Q: A cysteine lies among the hydrophobic residues of this site on a bacterial glyoxalase/fosfomycin resistance/dioxygenase domain-containing protein.

The target reads: MKISLLVIRCQDIEVSKNFYQLLGLSFVKEKYGTGPTHFSCEHDGCVFELYPNKGESPQDNNRLGFKVSGLADIIKNVAVTDSYEFAGNTINVITDPDGRKIEISE

The starting 72-residue minibinder reads: SIELWLMPDPDADGFTDDYDVRLEVDPNTTLTIILEDGRLSAESSRGSPAAAMAEARRYLAEASARALARRR

The two are predicted to dock like this:
């Protein structure tokens, strides 16, 4: 199985969009029907979306992983709180605006 | 490509309630998992509601096992 869509809830989607753009993601602002305004990023048939959470911080205890380009530059702009080796790669742990832990590697 | 992992944080107690996840099971079948307000629901483009729920629970259990194996 592979993920084709992931939606996360965010206290402030503008703040979250700016954070995830630091990882090299590009977002478009969307609104469908009576649903809320949100941000959407598509890459290689996988869609990642940032939805509002009624102005409140989400209760989210999951980790997300991203494979990124330019890791050395990214970690200059975000605080790495942990790192470990997995399958021959260094995995860096950063924290998103809602306290979610994000694993990044090249 | 975006590599997405759905894993519980080993420092947290249980799953969160703020995800919608769609999985491509095969080229013609999707499984949608919704975690909302501490509730799990699942839908499959093919198969019964009970089978979709069972598969969703298996996927989340495997994700939890992967998280524990990575955290030392």
């Amino acid at each position: 199985m592979k993920i084709s869509l992931l939606v996360i809830r965010c206290q402030d989607i503008e703040v979250s969009k700016n954070f995830y753009q630091l990882l090299g993601l590009s977002f478009v602002k969307e609104k469908y029907g009576t649903g809320p305004t949100h941000f959407s990023c598509e890459h290689d048939g996988c869609v990642f979306e940032l939805y509002p959470n009624k102005g409140e911080s989400p209760q989210d205890n999951n980790r997300l992983g991203f494979k990124v380009s330019g890791l050395a530059d990214i970690i200059k702009n975000v605080a790495v709180t942990d790192s470990y080796e997995f399958a021959g790669n260094t995995i860096n742990v950063i924290t998103d605006p809602d306290g979610r832990k994000i694993e990044i590697s090249e | 490509s975006i590599e997405l992992w759905l894993m519980p944080d080993p420092d947290a107690d249980g799953f969160t309630d703020d995800y919608d996840v769609r999985l491509e099971v095969d080229p013609n079948t999707t499984l949608t998992i919704i975690l909302e307000d501490g509730r799990l629901s699942a839908e499959s483009s093919r198969g019964s509601p009970a089978a979709a729920m069972a598969e969703a629970r298996r996927y989340l259990a495997e994700a939890s096992a992967r998280a524990l194996a990575r955290r030392r």

How are its variants judged?

A: Structures and outcomes alike are computed, with nothing measured. Each round makes replacements in the working design, the best so far, and is compared with it.

Q: Does V21A leave the binder's affinity intact?

A: No, predicted affinity drops. Val21, on the binder's second strand, rests against target Ile3 and Leu6. With alanine the binder cannot be reliably placed, perhaps because a methyl group covers too little of that hydrophobic patch.

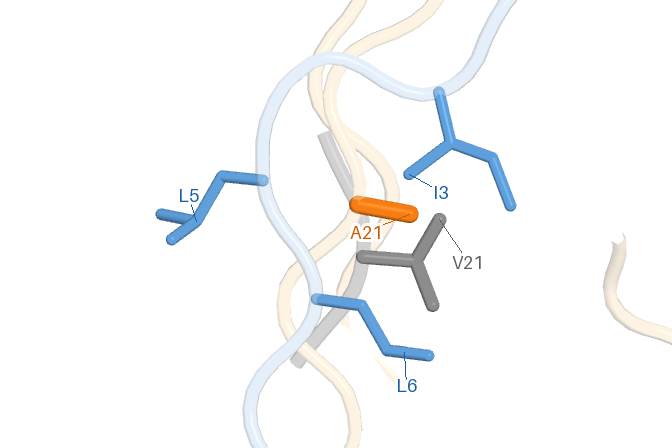
V21A is shown with the old side chain gray, the new one orange, and target Ile3, Leu5 and Leu6 blue. These views use one predicted model apiece and draw its polar contacts as dashes; the description keeps to bonds found in a majority of the models.

Q: Does the P8L variant retain less affinity than the working design?

A: Yes, it is predicted to retain less. Binder Pro8 only grazes target Asn61 and Asn62, so contacts don't explain the variant's uncertain placement. Proline's rigidity may help shape its loop.

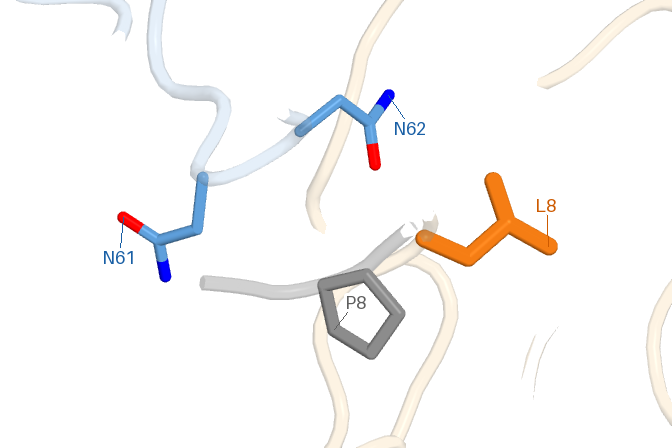
P8L is shown beside target Asn61 and Asn62.

Q: Give me a call on S1R, D9N and E24Y: keep, cut or indifferent?

A: Cut; predicted binding worsens greatly. Binder Ser1, Asp9 and Glu24 hydrogen-bond through their backbones to target His43, Asn61 and Lys2, respectively. Asp9 also forms salt bridges with target Arg63 and Lys101, which neutral asparagine cannot. No dependable complex emerges, and the three effects can't be separated.

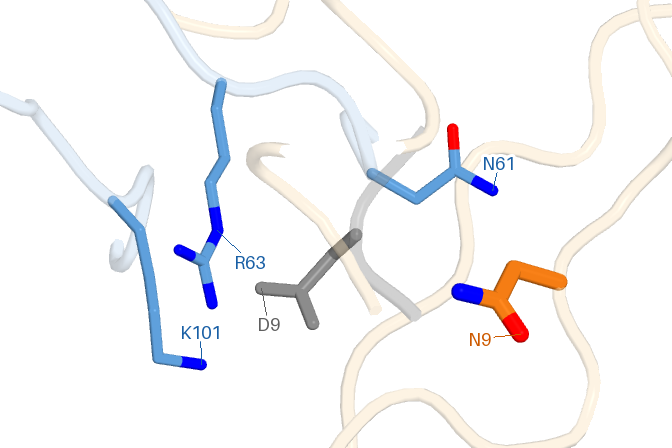
D9N is overlaid on the earlier pose near target Asn61, Arg63 and Lys101.

Q: Might F15P with E24R bind more poorly?

A: Yes, far poorer binding is expected. Binder Phe15 brushes target Asn61 and Asn62 from a loop, while binder Glu24 pairs with the target backbone. The variant's position is unresolved; either the constrained loop or the reversed charge could be responsible.

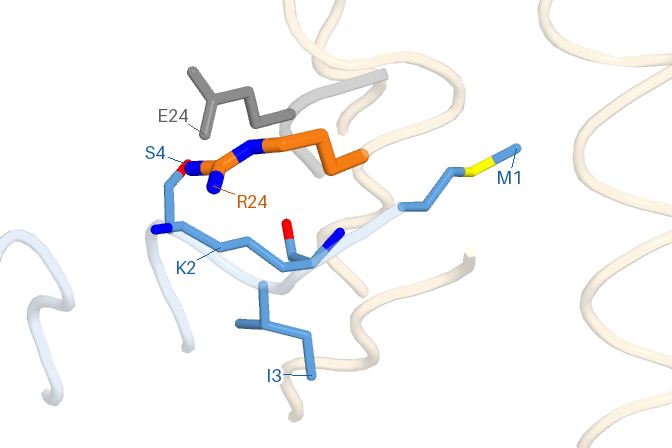
E24R is overlaid on the earlier pose beside target Met1 through Ser4.

Q: What do L4P and W5A do to complex formation?

A: They are predicted to disfavour it. On the binder's first strand, Leu4 touches target Leu6, Cys46 and Phe66, whereas proline reaches Ile3 and Cys46. Binder Ala5 trades tryptophan's packing against target Gly65 for a backbone hydrogen bond. Proline generally suits strands poorly, which may contribute.

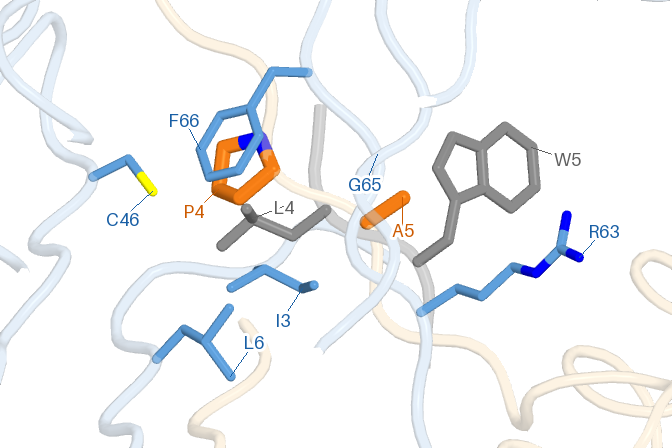
L4P and W5A are shown with target Ile3, Leu6, Cys46, Gly65 and Phe66.

Q: Is affinity intact after D13E, F15D and R22P?

A: No, predicted affinity falls steeply, with no credible placement. Binder Asp13 and Phe15 hardly meet the target, but Arg22 pairs backbones with target Ser4 and Leu5. Proline lacks an amide hydrogen and could disrupt that pairing, though it isn't tested alone.

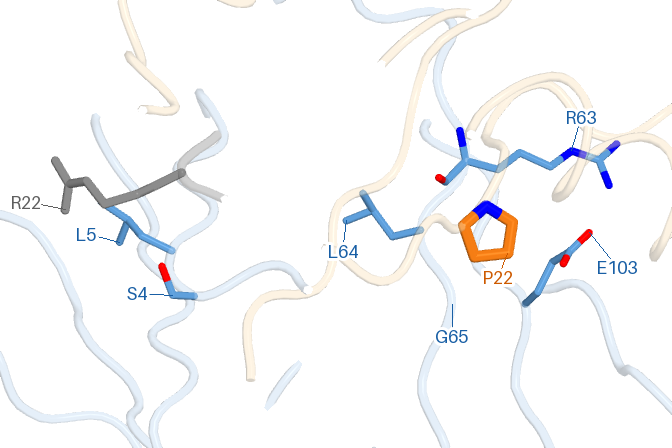
R22P is overlaid on the earlier pose near target Ser4 and Leu5.

Q: Does a variant with I2V, D18E and Y19R retain less affinity?

A: Yes, far less is predicted. Binder Ile2 nestles against target Leu25, His43 and Phe66, while binder Asp18 and Tyr19 meet target Arg9 and Asn62, respectively. The variant's contacts are too uncertain to identify a cause.

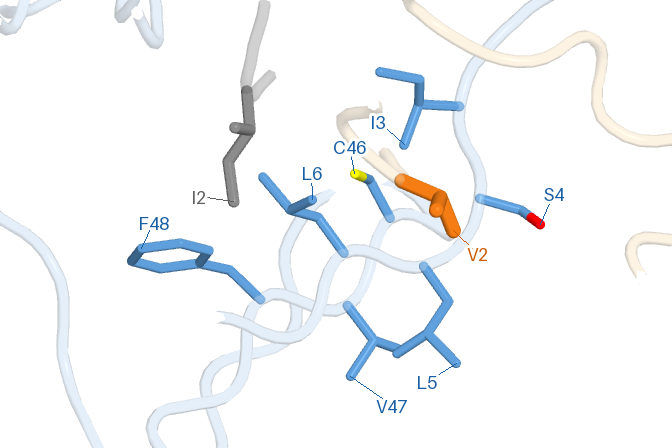
I2V is overlaid on the earlier pose with target Ile3, Leu6, Cys46 and Phe48.

Q: Keep or cut R70F, or is it indifferent?

A: Cut; modelled binding worsens. From the binder's helix, Arg70 hydrogen-bonds to target Tyr84, leans on Phe86 and forms a salt bridge with Glu103. Phenylalanine can supply neither polar interaction, which may explain why no convincing complex appears.

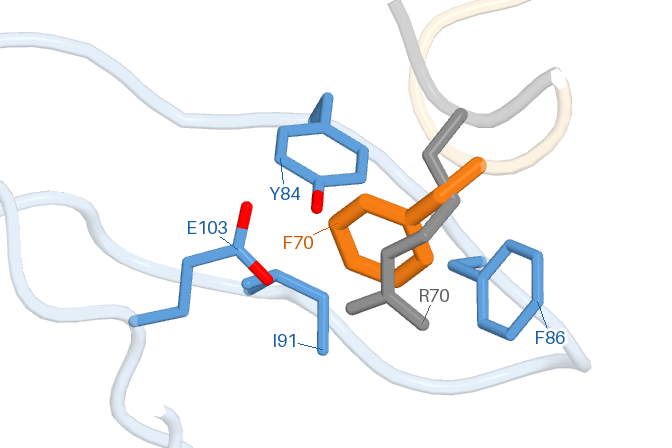
R70F is overlaid on the earlier pose near target Tyr84, Phe86 and Glu103.

Q: Should M7K with L23I be expected to bind more poorly?

A: Yes, much poorer binding is predicted, without a settled placement. Binder Met7 lies against target Arg63, pairing backbones, and binder Leu23 covers target Met1 and Ile3. Lysine might repel the arginine, or isoleucine's branching might fit badly.

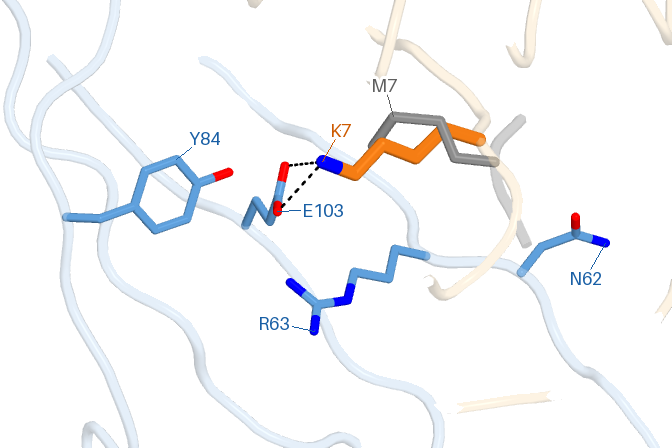
M7K is shown with target Asn62, Arg63, Tyr84 and Glu103.

Q: Predict the effect of D20E on complex formation.

A: It is predicted to be favoured, and this variant succeeds the start as the working design. Binder Glu20 keeps aspartate's backbone pairing and packing with target Val7 but loses the salt bridge to Arg9. Elsewhere, binder Thr16 gains a hydrogen bond to target Gln59 and binder Glu24 meets target Ser4, while other contacts lapse. The benefit may be indirect.

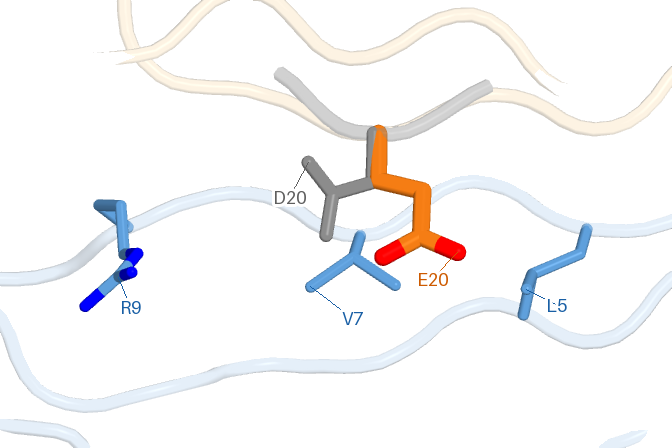
D20E is shown beside target Leu5, Val7 and Arg9.

Q: Does L4E preserve affinity?

A: No, computed affinity drops. Binder Leu4 touches target Asn62 in this working design, whereas glutamate lies against target Phe66. A charge is probably costly on that hydrophobic surface. The hydrogen bond to target Gln59 also disappears.

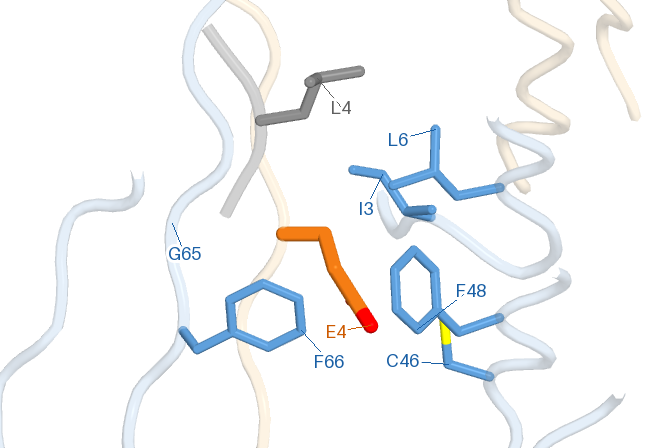
L4E is shown near target Cys46, Phe48 and Phe66, with the old binder overlaid on the new pose.

Q: Is less affinity retained with I2S, W5R and R22Y?

A: Yes, the prediction is lower. Binder Ile2 now contacts target Cys46, Phe48 and Phe66, but serine finds no lasting partner. Binder Arg5 stays against target Gly65, adding a backbone bond, and binder Tyr22 preserves the strand pairing. Lost hydrophobic packing is a plausible cause, though not an isolated one.

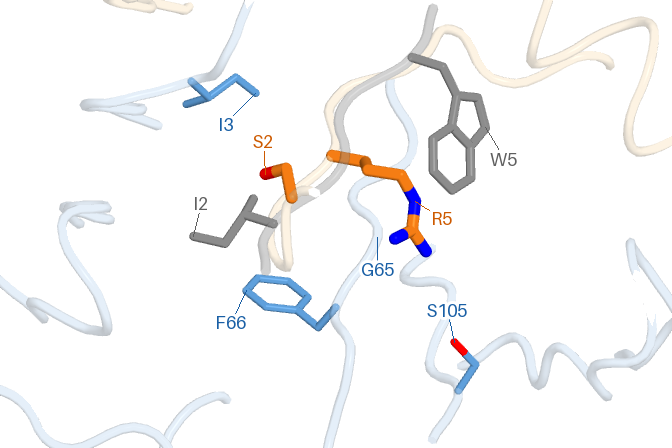
W5R and I2S are shown near target Gly65 and Phe66, with the old binder overlaid on the new pose.

Q: What is your call on D9A with E20D?

A: Keep; predicted binding improves, making this the working design. Binder Asp9 by now only skims target Asn61, whereas alanine packs there and makes a backbone hydrogen bond to Asn62. Binder position 20 still holds target Val7, and binder Met7 gains target Leu64 and Glu103. Since E20D restores the starting residue, D9A alone accounts for the advantage over the start.

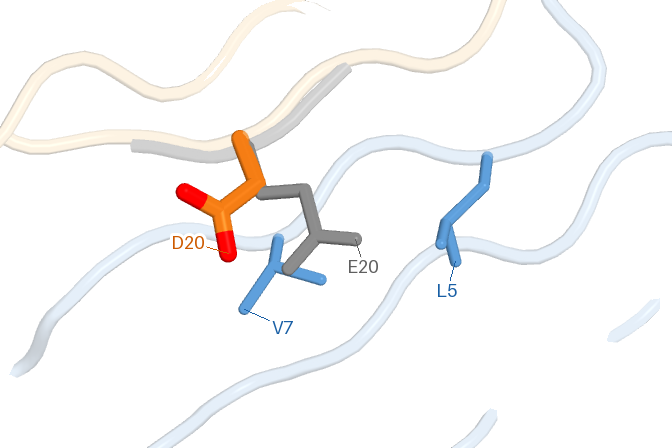
E20D is shown beside target Leu5 and Val7.

Q: Might W5Q, L6F and D20E together weaken binding?

A: No, better binding is expected, and all three carry forward. Binder Leu6 touches only target Asn62; phenylalanine also reaches target Leu6 and Leu64. Binder Gln5 keeps the backbone bond to target Gly65 but gives up Phe66, and binder Glu20 adds packing against target Leu5. Fuller hydrophobic coverage may help, but no single replacement can be credited.

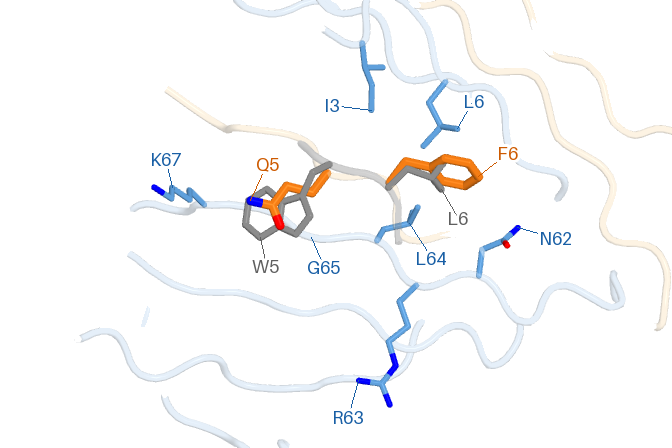
W5Q and L6F are shown with target Leu6, Asn62, Leu64 and Gly65.

Q: How should Q5M, M7W and A9S affect complex formation?

A: It is predicted to be strongly disfavoured. Binder Met5 adds contact with target Phe66, binder Trp7 adds target Leu64 and Gly65, and Ser9 keeps alanine's contacts. However, binder Arg70 loses its hold on target Tyr84. Extra bulk on the strand may displace the helix.

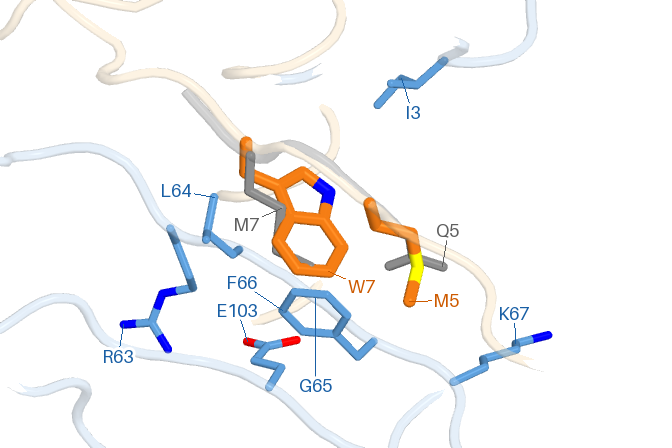
M7W and Q5M are shown with target Arg63 through Lys67 and Glu103.

Q: Do D17L, D18A and Y19R leave affinity intact?

A: No, predicted affinity plunges, leaving no trustworthy placement. Binder Asp17 hydrogen-bonds to the backbone of target Asp60 and Asn61 despite the nearby like charge, while binder Asp18 and Tyr19 make only glancing contact. Leucine's side chain cannot form those bonds, which may be part of the cost.

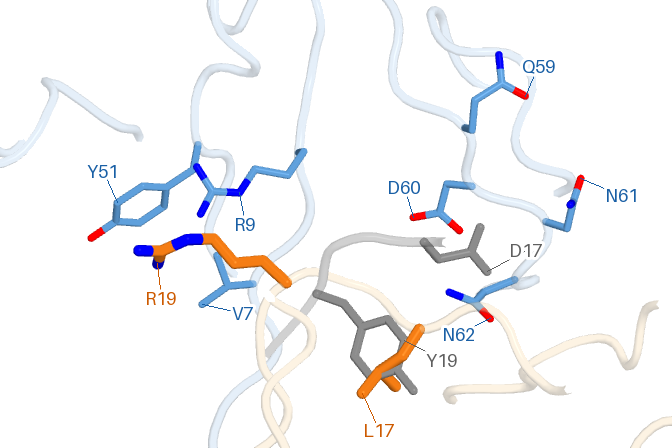
D17L and Y19R are overlaid on the earlier pose near target Val7, Arg9, Asp60 and Asn61.

Q: Does F6Y with A9V retain less affinity?

A: Yes, much less is predicted. Binder Tyr6 keeps target Leu6 and Asn62 but loses Leu64. Binder Val9 loses alanine's packing and hydrogen bond, and the helix again releases target Tyr84. The added hydroxyl, the bulkier loop residue or both may fit poorly.

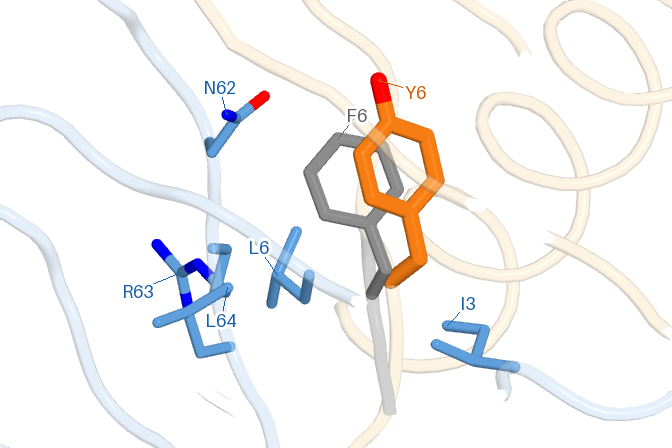
F6Y is shown with target Leu6, Asn62 and Leu64.

Q: And V21M: keep, cut or indifferent?

A: Indifferent; predicted binding is about level, so valine stays. Binder Met21 retains target Ile3 but not Leu6. Given alanine's result, this position seems to need some hydrophobic bulk while tolerating different shapes.

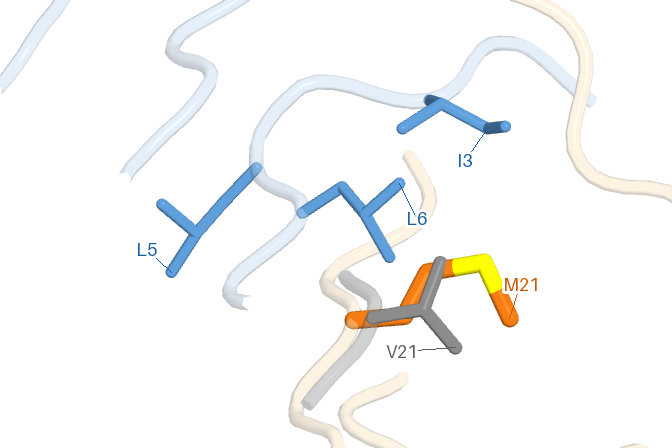
V21M is shown beside target Ile3, Leu5 and Leu6.

Q: Which design ranks highest overall?

A: The one carrying W5Q, L6F, D9A and D20E. It ranks far above the start, with a confidently predicted interface.

Its sequence is: SIELQFMPAPDADGFTDDYEVRLEVDPNTTLTIILEDGRLSAESSRGSPAAAMAEARRYLAEASARALARRR

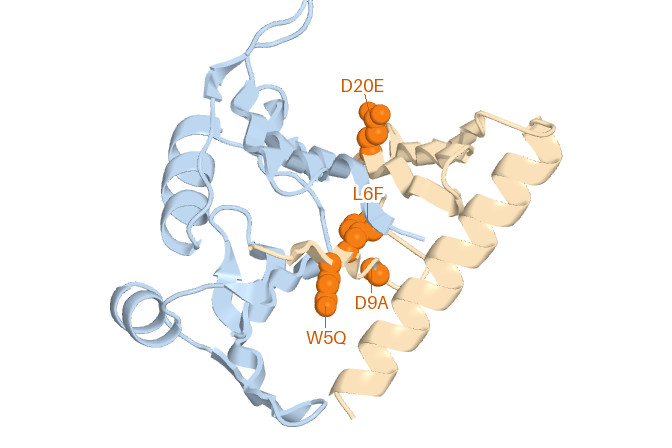
The final complex shows the target pale blue, the binder pale orange, and side chains differing from the start as orange spheres.

Q: What does this target want from a binder?

A: The predictions favour two binder strands pairing with the target's backbone: positions 3 to 7 along target Arg63 to Lys67, and positions 20 to 24 along target Lys2 to Val7. Binder Ile2, Leu4, Phe6, Val21 and Leu23 supply hydrophobic cover, with Gln5, Met7 and Glu20 alongside. In the binder's loop, they favour a small Ala9 and a hydrogen-bonding Asp17; on its helix, Arg70 reaching target Tyr84 and Glu103.

They disfavour a negative charge at binder position 4, alanine at 21, leucine in place of Pro8 and phenylalanine at 70. Strand prolines, a smaller residue at 2, tyrosine at 6, and lysine or tryptophan at 7 also look worth avoiding, although that evidence comes only from combined replacements.